Mutating a minibinder against ureidoacrylate peracid hydrolase

The target, ureidoacrylate peracid hydrolase: MESVIVVDMVVDFLRGKLATGRETAVIEPLLSLLSAARRSRRSVIYVSDAHLPHDPELRVWGEHAMKGSEGARIVAELAPQNGDYVLEKRTYSAFFETGLDSLLRSLGVDTVILTGLHTHLCIRHSAAGAFFRGYRILVPVDCVGAFTEQEQTSGLEYLRRNYGAEMTTSSNLAQRLSFESSRPADGE

The starting design, a helical minibinder of 89 residues: MLEEVRRRLLRLKREYEYYSQTEDMEELARYFRRVVAAARRVGDDKKVDMFVEKGDRAIEEGDLILLKNYISIFLDTMIEKVERAIAAQ

In silico complex, binder last:
Amino acid sequence: MESVIVVDMVVDFLRGKLATGRETAVIEPLLSLLSAARRSRRSVIYVSDAHLPHDPELRVWGEHAMKGSEGARIVAELAPQNGDYVLEKRTYSAFFETGLDSLLRSLGVDTVILTGLHTHLCIRHSAAGAFFRGYRILVPVDCVGAFTEQEQTSGLEYLRRNYGAEMTTSSNLAQRLSFESSRPADGE
Amino acid sequence: MLEEVRRRLLRLKREYEYYSQTEDMEELARYFRRVVAAARRVGDDKKVDMFVEKGDRAIEEGDLILLKNYISIFLDTMIEKVERAIAAQ
């Protein structure tokens, strides 16, 4: 069973304090994938930065995505819907002290579809978390973004090579999820 | 033309080693203005305007670390853009 993990699609990365302008290209393909996942009864789980004042990342990146701030809010285009899950994280990995693993286990998930920002940072560290815990990893390449194209390319290669992540697209995944949902007698 | 712009951006990137360690906002802001001036020669004024707005905000808030990160990302973005433009000739 697959779950779509939406990492860090928040105001500060799309439009705010750390936005580069490149990140918004992820929105439309991700919207399409989320719609397909929900129709196929796959879980959608948002895991997003919500920093506290002494978090180590602030010494590296400066103040951003502070818990309760506008900068930490999931962008309106991708607002969570009924039945979606919303978790907060304080550092790169979506698995680090978030309860994501226990939630995925309770949902019967064995495959994570990693989406959001940034390919070479939070996505990379979340893929490591998934790999260490035995999840299969799918990456729709049009649903993840890095600061530059070079970082996108090298980040994706790292995930494929070192974690066995399958590179795909939002449209390919949407088609695969629809097909799998139409199969009869697969354990209710 | 584009090669000259590329060389200027690369010089600024080398200077970043020094400016990444400064605790002087006025010095960092002057460096930021030099980066903006060089980036204007690449084109993509809308993206340059976005970085200027965010850099000015970081200066106003006194956030040295944030401004340093903007400058680093901005330089890498503009170098990548000019290198692609050269390759497309």

The site was formed by target residues 15–22, 58–63 and 147–151, a mix of loop and helix. The binder's third helix lay against the first stretch, and its fourth helix reached across all three. All structures and binding outcomes described here were computed, not measured. Each design was made from the best one so far, called the working design, and compared with it.

The first design carried E80K, in the binder's fourth helix, and the predicted effect was strongly negative. E80 had rested against target T148 and E149 and hydrogen-bonded to the backbone of E149 and Q150. Lysine cannot accept hydrogen bonds from backbone amides as glutamate can, which may be why no reliable binding pose emerged. E80 stayed.

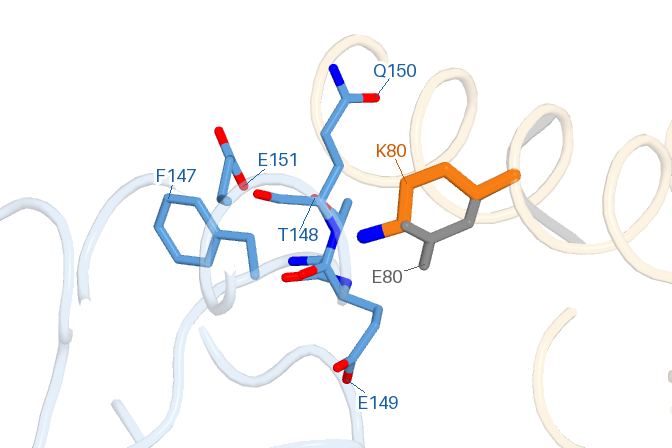
E80K laid onto the earlier design's pose, with the old side chain gray, the new one orange and target residues F147 to E151 blue. These views use one predicted model apiece and draw its polar contacts as dashes; the text goes by what most predictions agree on, which may be fewer bonds.

N69L, on the same helix, had a large negative predicted effect. Asparagine had hydrogen-bonded to the backbone of target V60 and W61 while lying against W61. Leucine is similar in size but has no polar group, and the mutant could not be placed confidently, suggesting that bulk alone was insufficient. The mutation was dropped.

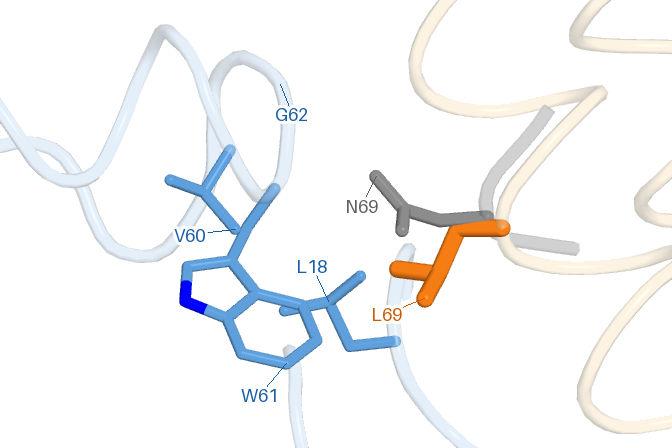
N69L beside target L18, V60, W61 and G62.

For T77L, also in the fourth helix, the predicted effect was positive. Threonine had only grazed target F147 and T148, whereas leucine packed against T20 and T148, its longer nonpolar side chain apparently bridging two target loops. Elsewhere, binder K47 gained a hydrogen bond to the backbone of target T20, and binder I73 lost its packing on that residue. This became the working design.

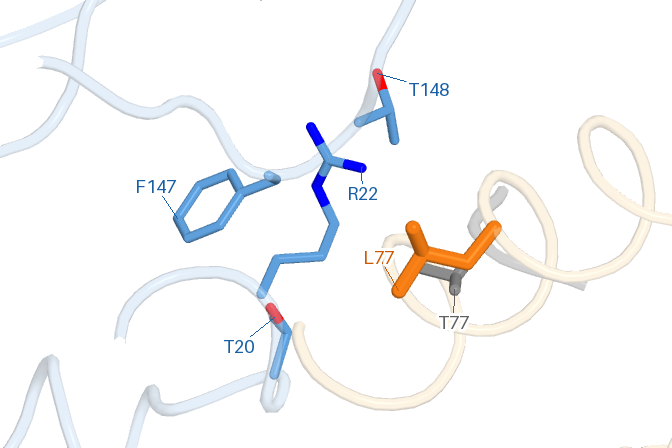
T77L among target T20, R22, F147 and T148.

E80A came next, with a strongly negative predicted effect. Alanine removed the carboxylate that had bonded to the backbone of target E149 and Q150, and no dependable pose remained. Since alanine adds neither bulk nor positive charge, this result pointed to the loss of glutamate's own contacts. The working design was unchanged.

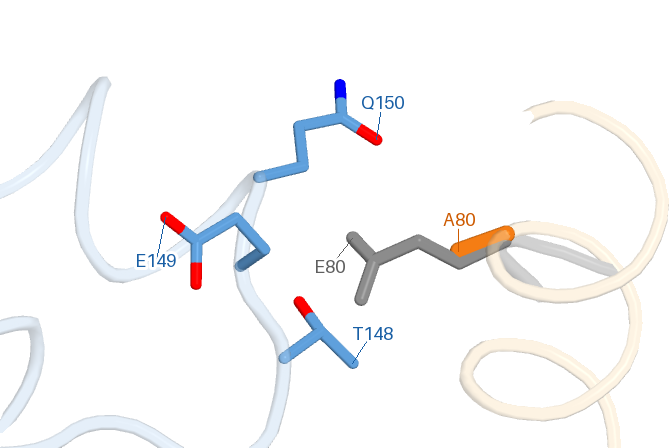
E80A laid onto the earlier design's pose, near target T148, E149 and Q150.

The predicted effect of N69W was sharply negative. In the working design, N69 bonded to the backbone of target V60 and packed against W61; with tryptophan, the binder's placement became uncertain. The large ring may have crowded the site, but the simpler inference, covering leucine too, was that the small amide was needed. N69 was retained.

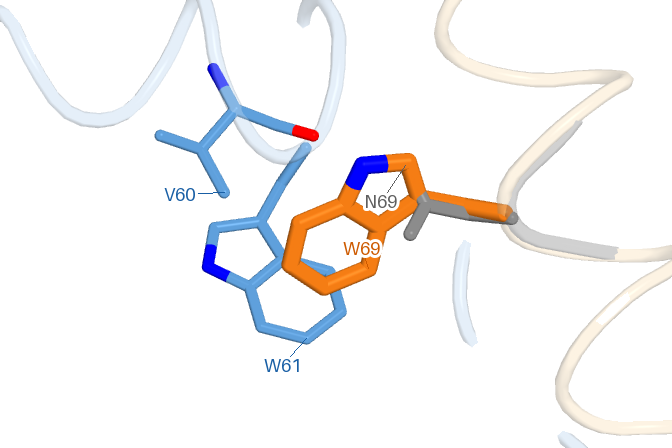
N69W superimposed on the earlier design's pose, beside target V60 and W61.

One design paired M50K, in the third helix, with L77A, and the predicted effect was strongly negative. Both replaced residues had packed against target T20, and L77 against T148 as well. The pair gave no trustworthy pose and was discarded. Adding a charge and shortening a nonpolar side chain could each have spoiled this packing, but their shares could not be separated.

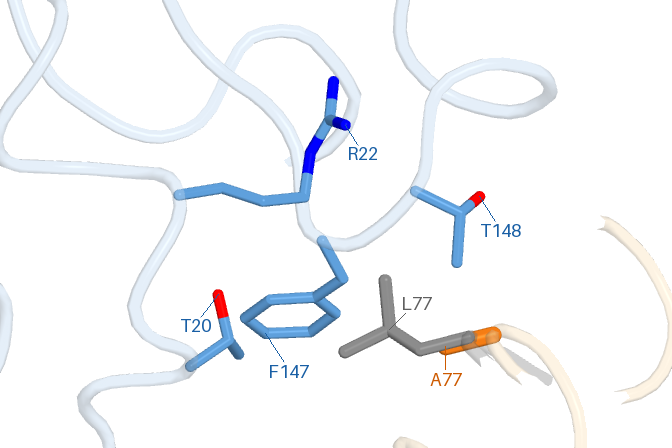
L77A with target T20, R22, F147 and T148.

L77W, made alone, had a large negative predicted effect. Leucine had fitted between target T20 and T148, but tryptophan yielded no convincing complex. Given that leucine had improved on threonine, the space probably suited a medium nonpolar side chain and was too tight for a rigid double ring. L77 stayed.

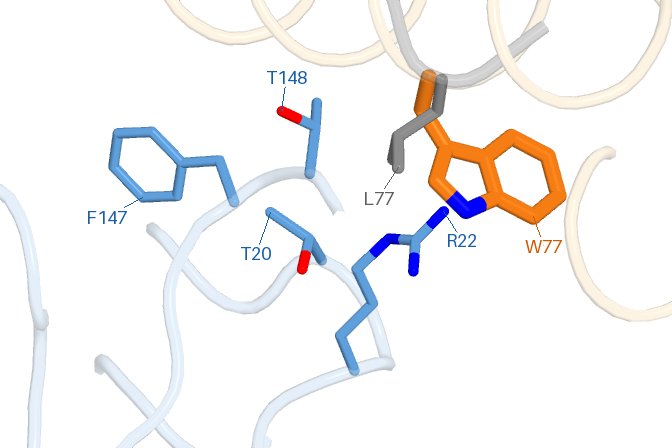
L77W with target T20, R22, F147 and T148.

D63S, in the binder loop before the fourth helix, was combined with E80Q, for a strongly negative predicted effect. D63 had only brushed target G62 and E63, while E80 held the backbone of target E149 and Q150. The mutant could not be placed reliably and was set aside. Earlier results at position 80 made the loss of its charge the likelier cause, though neither mutation was isolated.

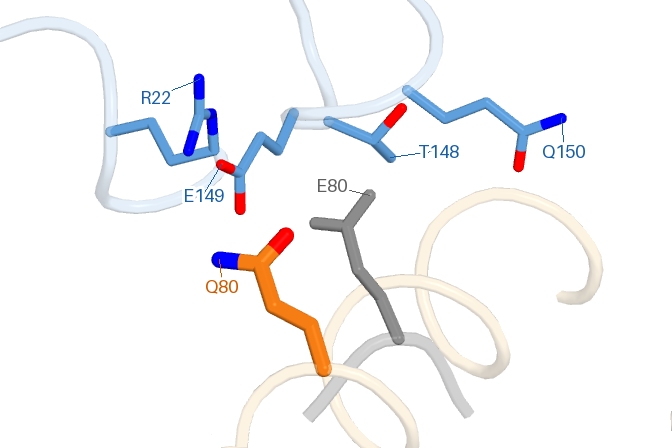
E80Q near target R22, T148, E149 and Q150.

With M50H, the predicted effect was strongly negative. Methionine had lain against target T20, and the histidine mutant had no well-defined pose. A flexible, nonpolar chain may fit there better than a polar one, a reading also compatible with the design containing M50K. Methionine was kept.

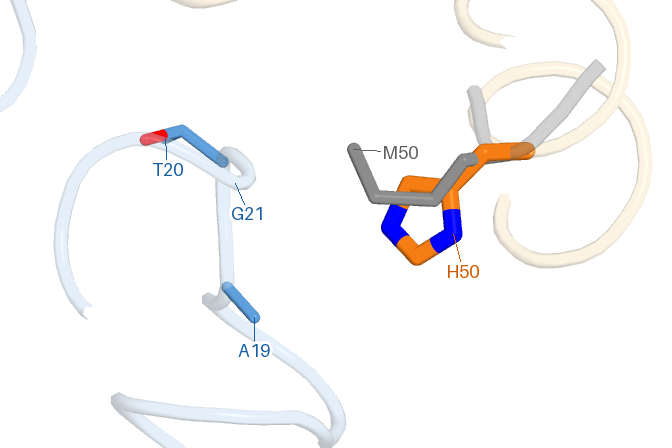
M50H next to target A19, T20 and G21.

S72R, in the fourth helix, produced a positive predicted effect. Serine had made no consistent contact with the target, while arginine just reached target W61. Arginine can interact favorably with aromatic rings and suits a helix better than serine, though so light a contact did not establish the cause. S72R joined T77L in the working design.

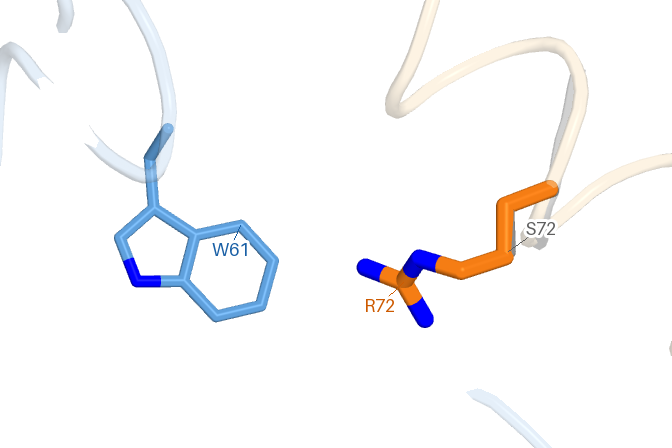
S72R beside target W61.

K47L in the third helix and Y70L in the fourth together had a positive predicted effect. K47 had hydrogen-bonded to the backbone of target T20, and Y70 to that of target K17, against which it also packed. Each leucine only skimmed the same partner, and binder R57 now sat near the like-charged target K17. These contacts did not explain the gain, and neither mutation could be credited alone. Both were carried forward.

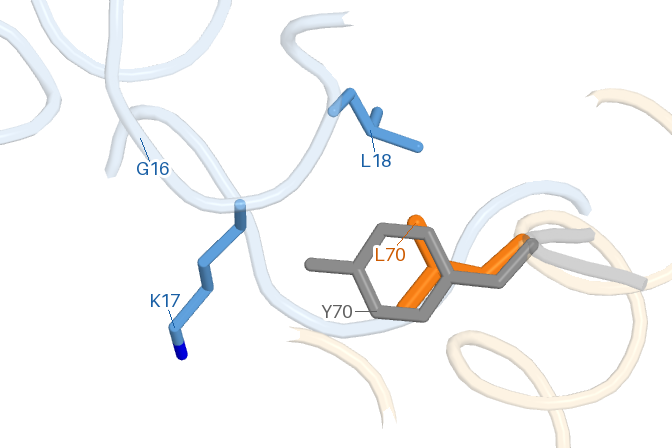
Y70L near target G16, K17 and L18.

For L66E, in the fourth helix, the predicted effect was large and negative. Leucine had packed against target K17 and L18; glutamate kept only K17. Binder I65 also lost its packing on target V60, binder D63 lost a hydrogen bond it had by then formed to the backbone of target E63, and R57 no longer lay near target K17. A charge was probably ill suited to this nonpolar contact, even beside a lysine. L66 remained.

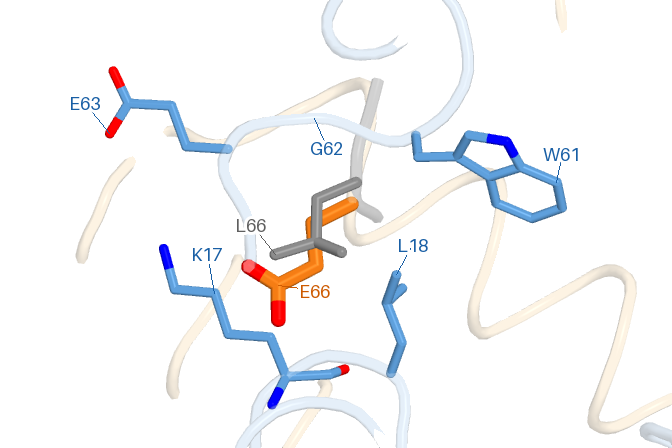
L66E among target K17, L18, W61, G62 and E63.

D76H, further along that helix, was about neutral in its predicted effect. Aspartate had sat near the like charge of target E151, whereas histidine lay against target T148 and Q150 and hydrogen-bonded to Q150. Binder F74 gained packing on target T20 as F51 lost it. The seemingly better contacts brought no clear benefit, and D76 was kept.

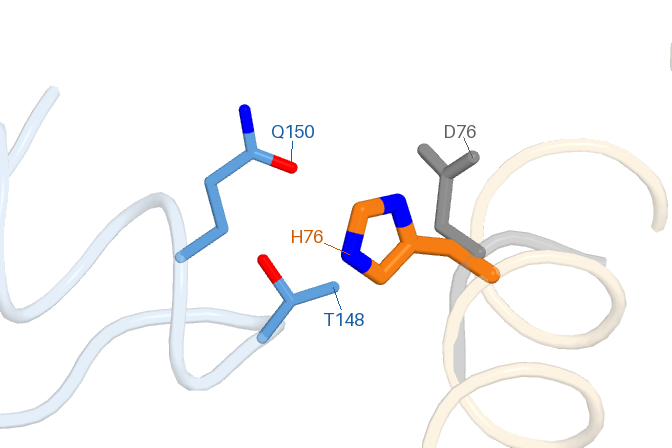
D76H beside target T148 and Q150.

R72V had a strongly negative predicted effect. Valine lost arginine's light contact with target W61. Elsewhere, binder E80 stopped packing against target T148, and binder R84 came to rest on target E149. Like serine, valine is short and favors a helix less than arginine, so reach or helix stability may have mattered. R72 stayed.

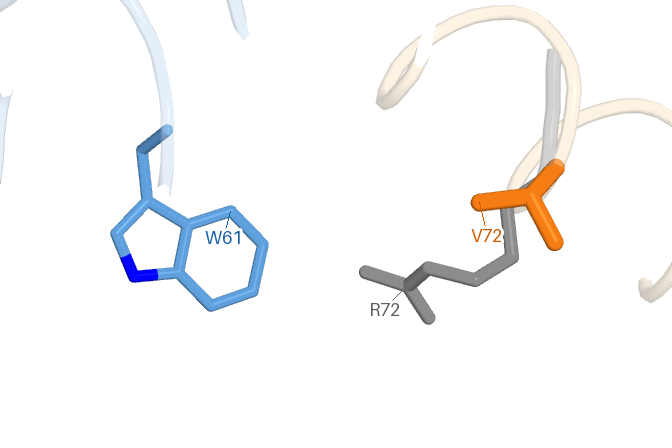
R72V beside target W61.

With D63A, the predicted effect was essentially neutral. Alanine gave up the hydrogen bond to the backbone of target E63 and made no lasting contact. Binder E61 lost its salt bridge to target K17 and I65 its packing on target V60, while the like-charge approach of R57 to K17 also disappeared. D63 thus seemed dispensable, which pointed further to E80Q in the earlier pair. The mutation was not adopted.

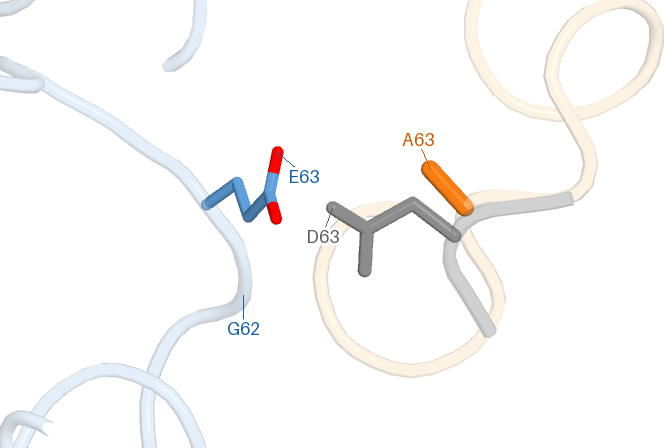
D63A near target G62 and E63.

The best design overall carried K47L, Y70L, S72R and T77L, with a confidently modelled interface and a strongly positive predicted effect relative to the start.

Its sequence: MLEEVRRRLLRLKREYEYYSQTEDMEELARYFRRVVAAARRVGDDKLVDMFVEKGDRAIEEGDLILLKNLIRIFLDLMIEKVERAIAAQ

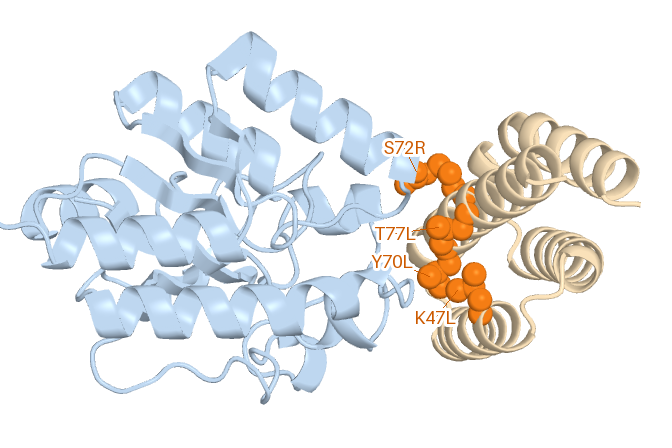
The whole final complex, with the target pale blue, the binder pale orange and the side chains that differ from the start as orange spheres.

The predictions favored a binder that held the target's backbone at two points: a small amide at position 69 against target V60 and W61, and glutamate at 80 against target E149 and Q150. They also favored medium nonpolar side chains, with M50 on target T20 and G21, L66 on target K17 and L18, and L77 between target T20 and T148. Arginine was preferred at 72, near target W61, and leucines at 47 and 70 were favored as a pair. Position 63 tolerated alanine, and 76 histidine. The changes to avoid were replacing N69 or E80, putting polar or charged side chains at 50 or 66, placing a bulky ring at 77, and shortening R72 to valine.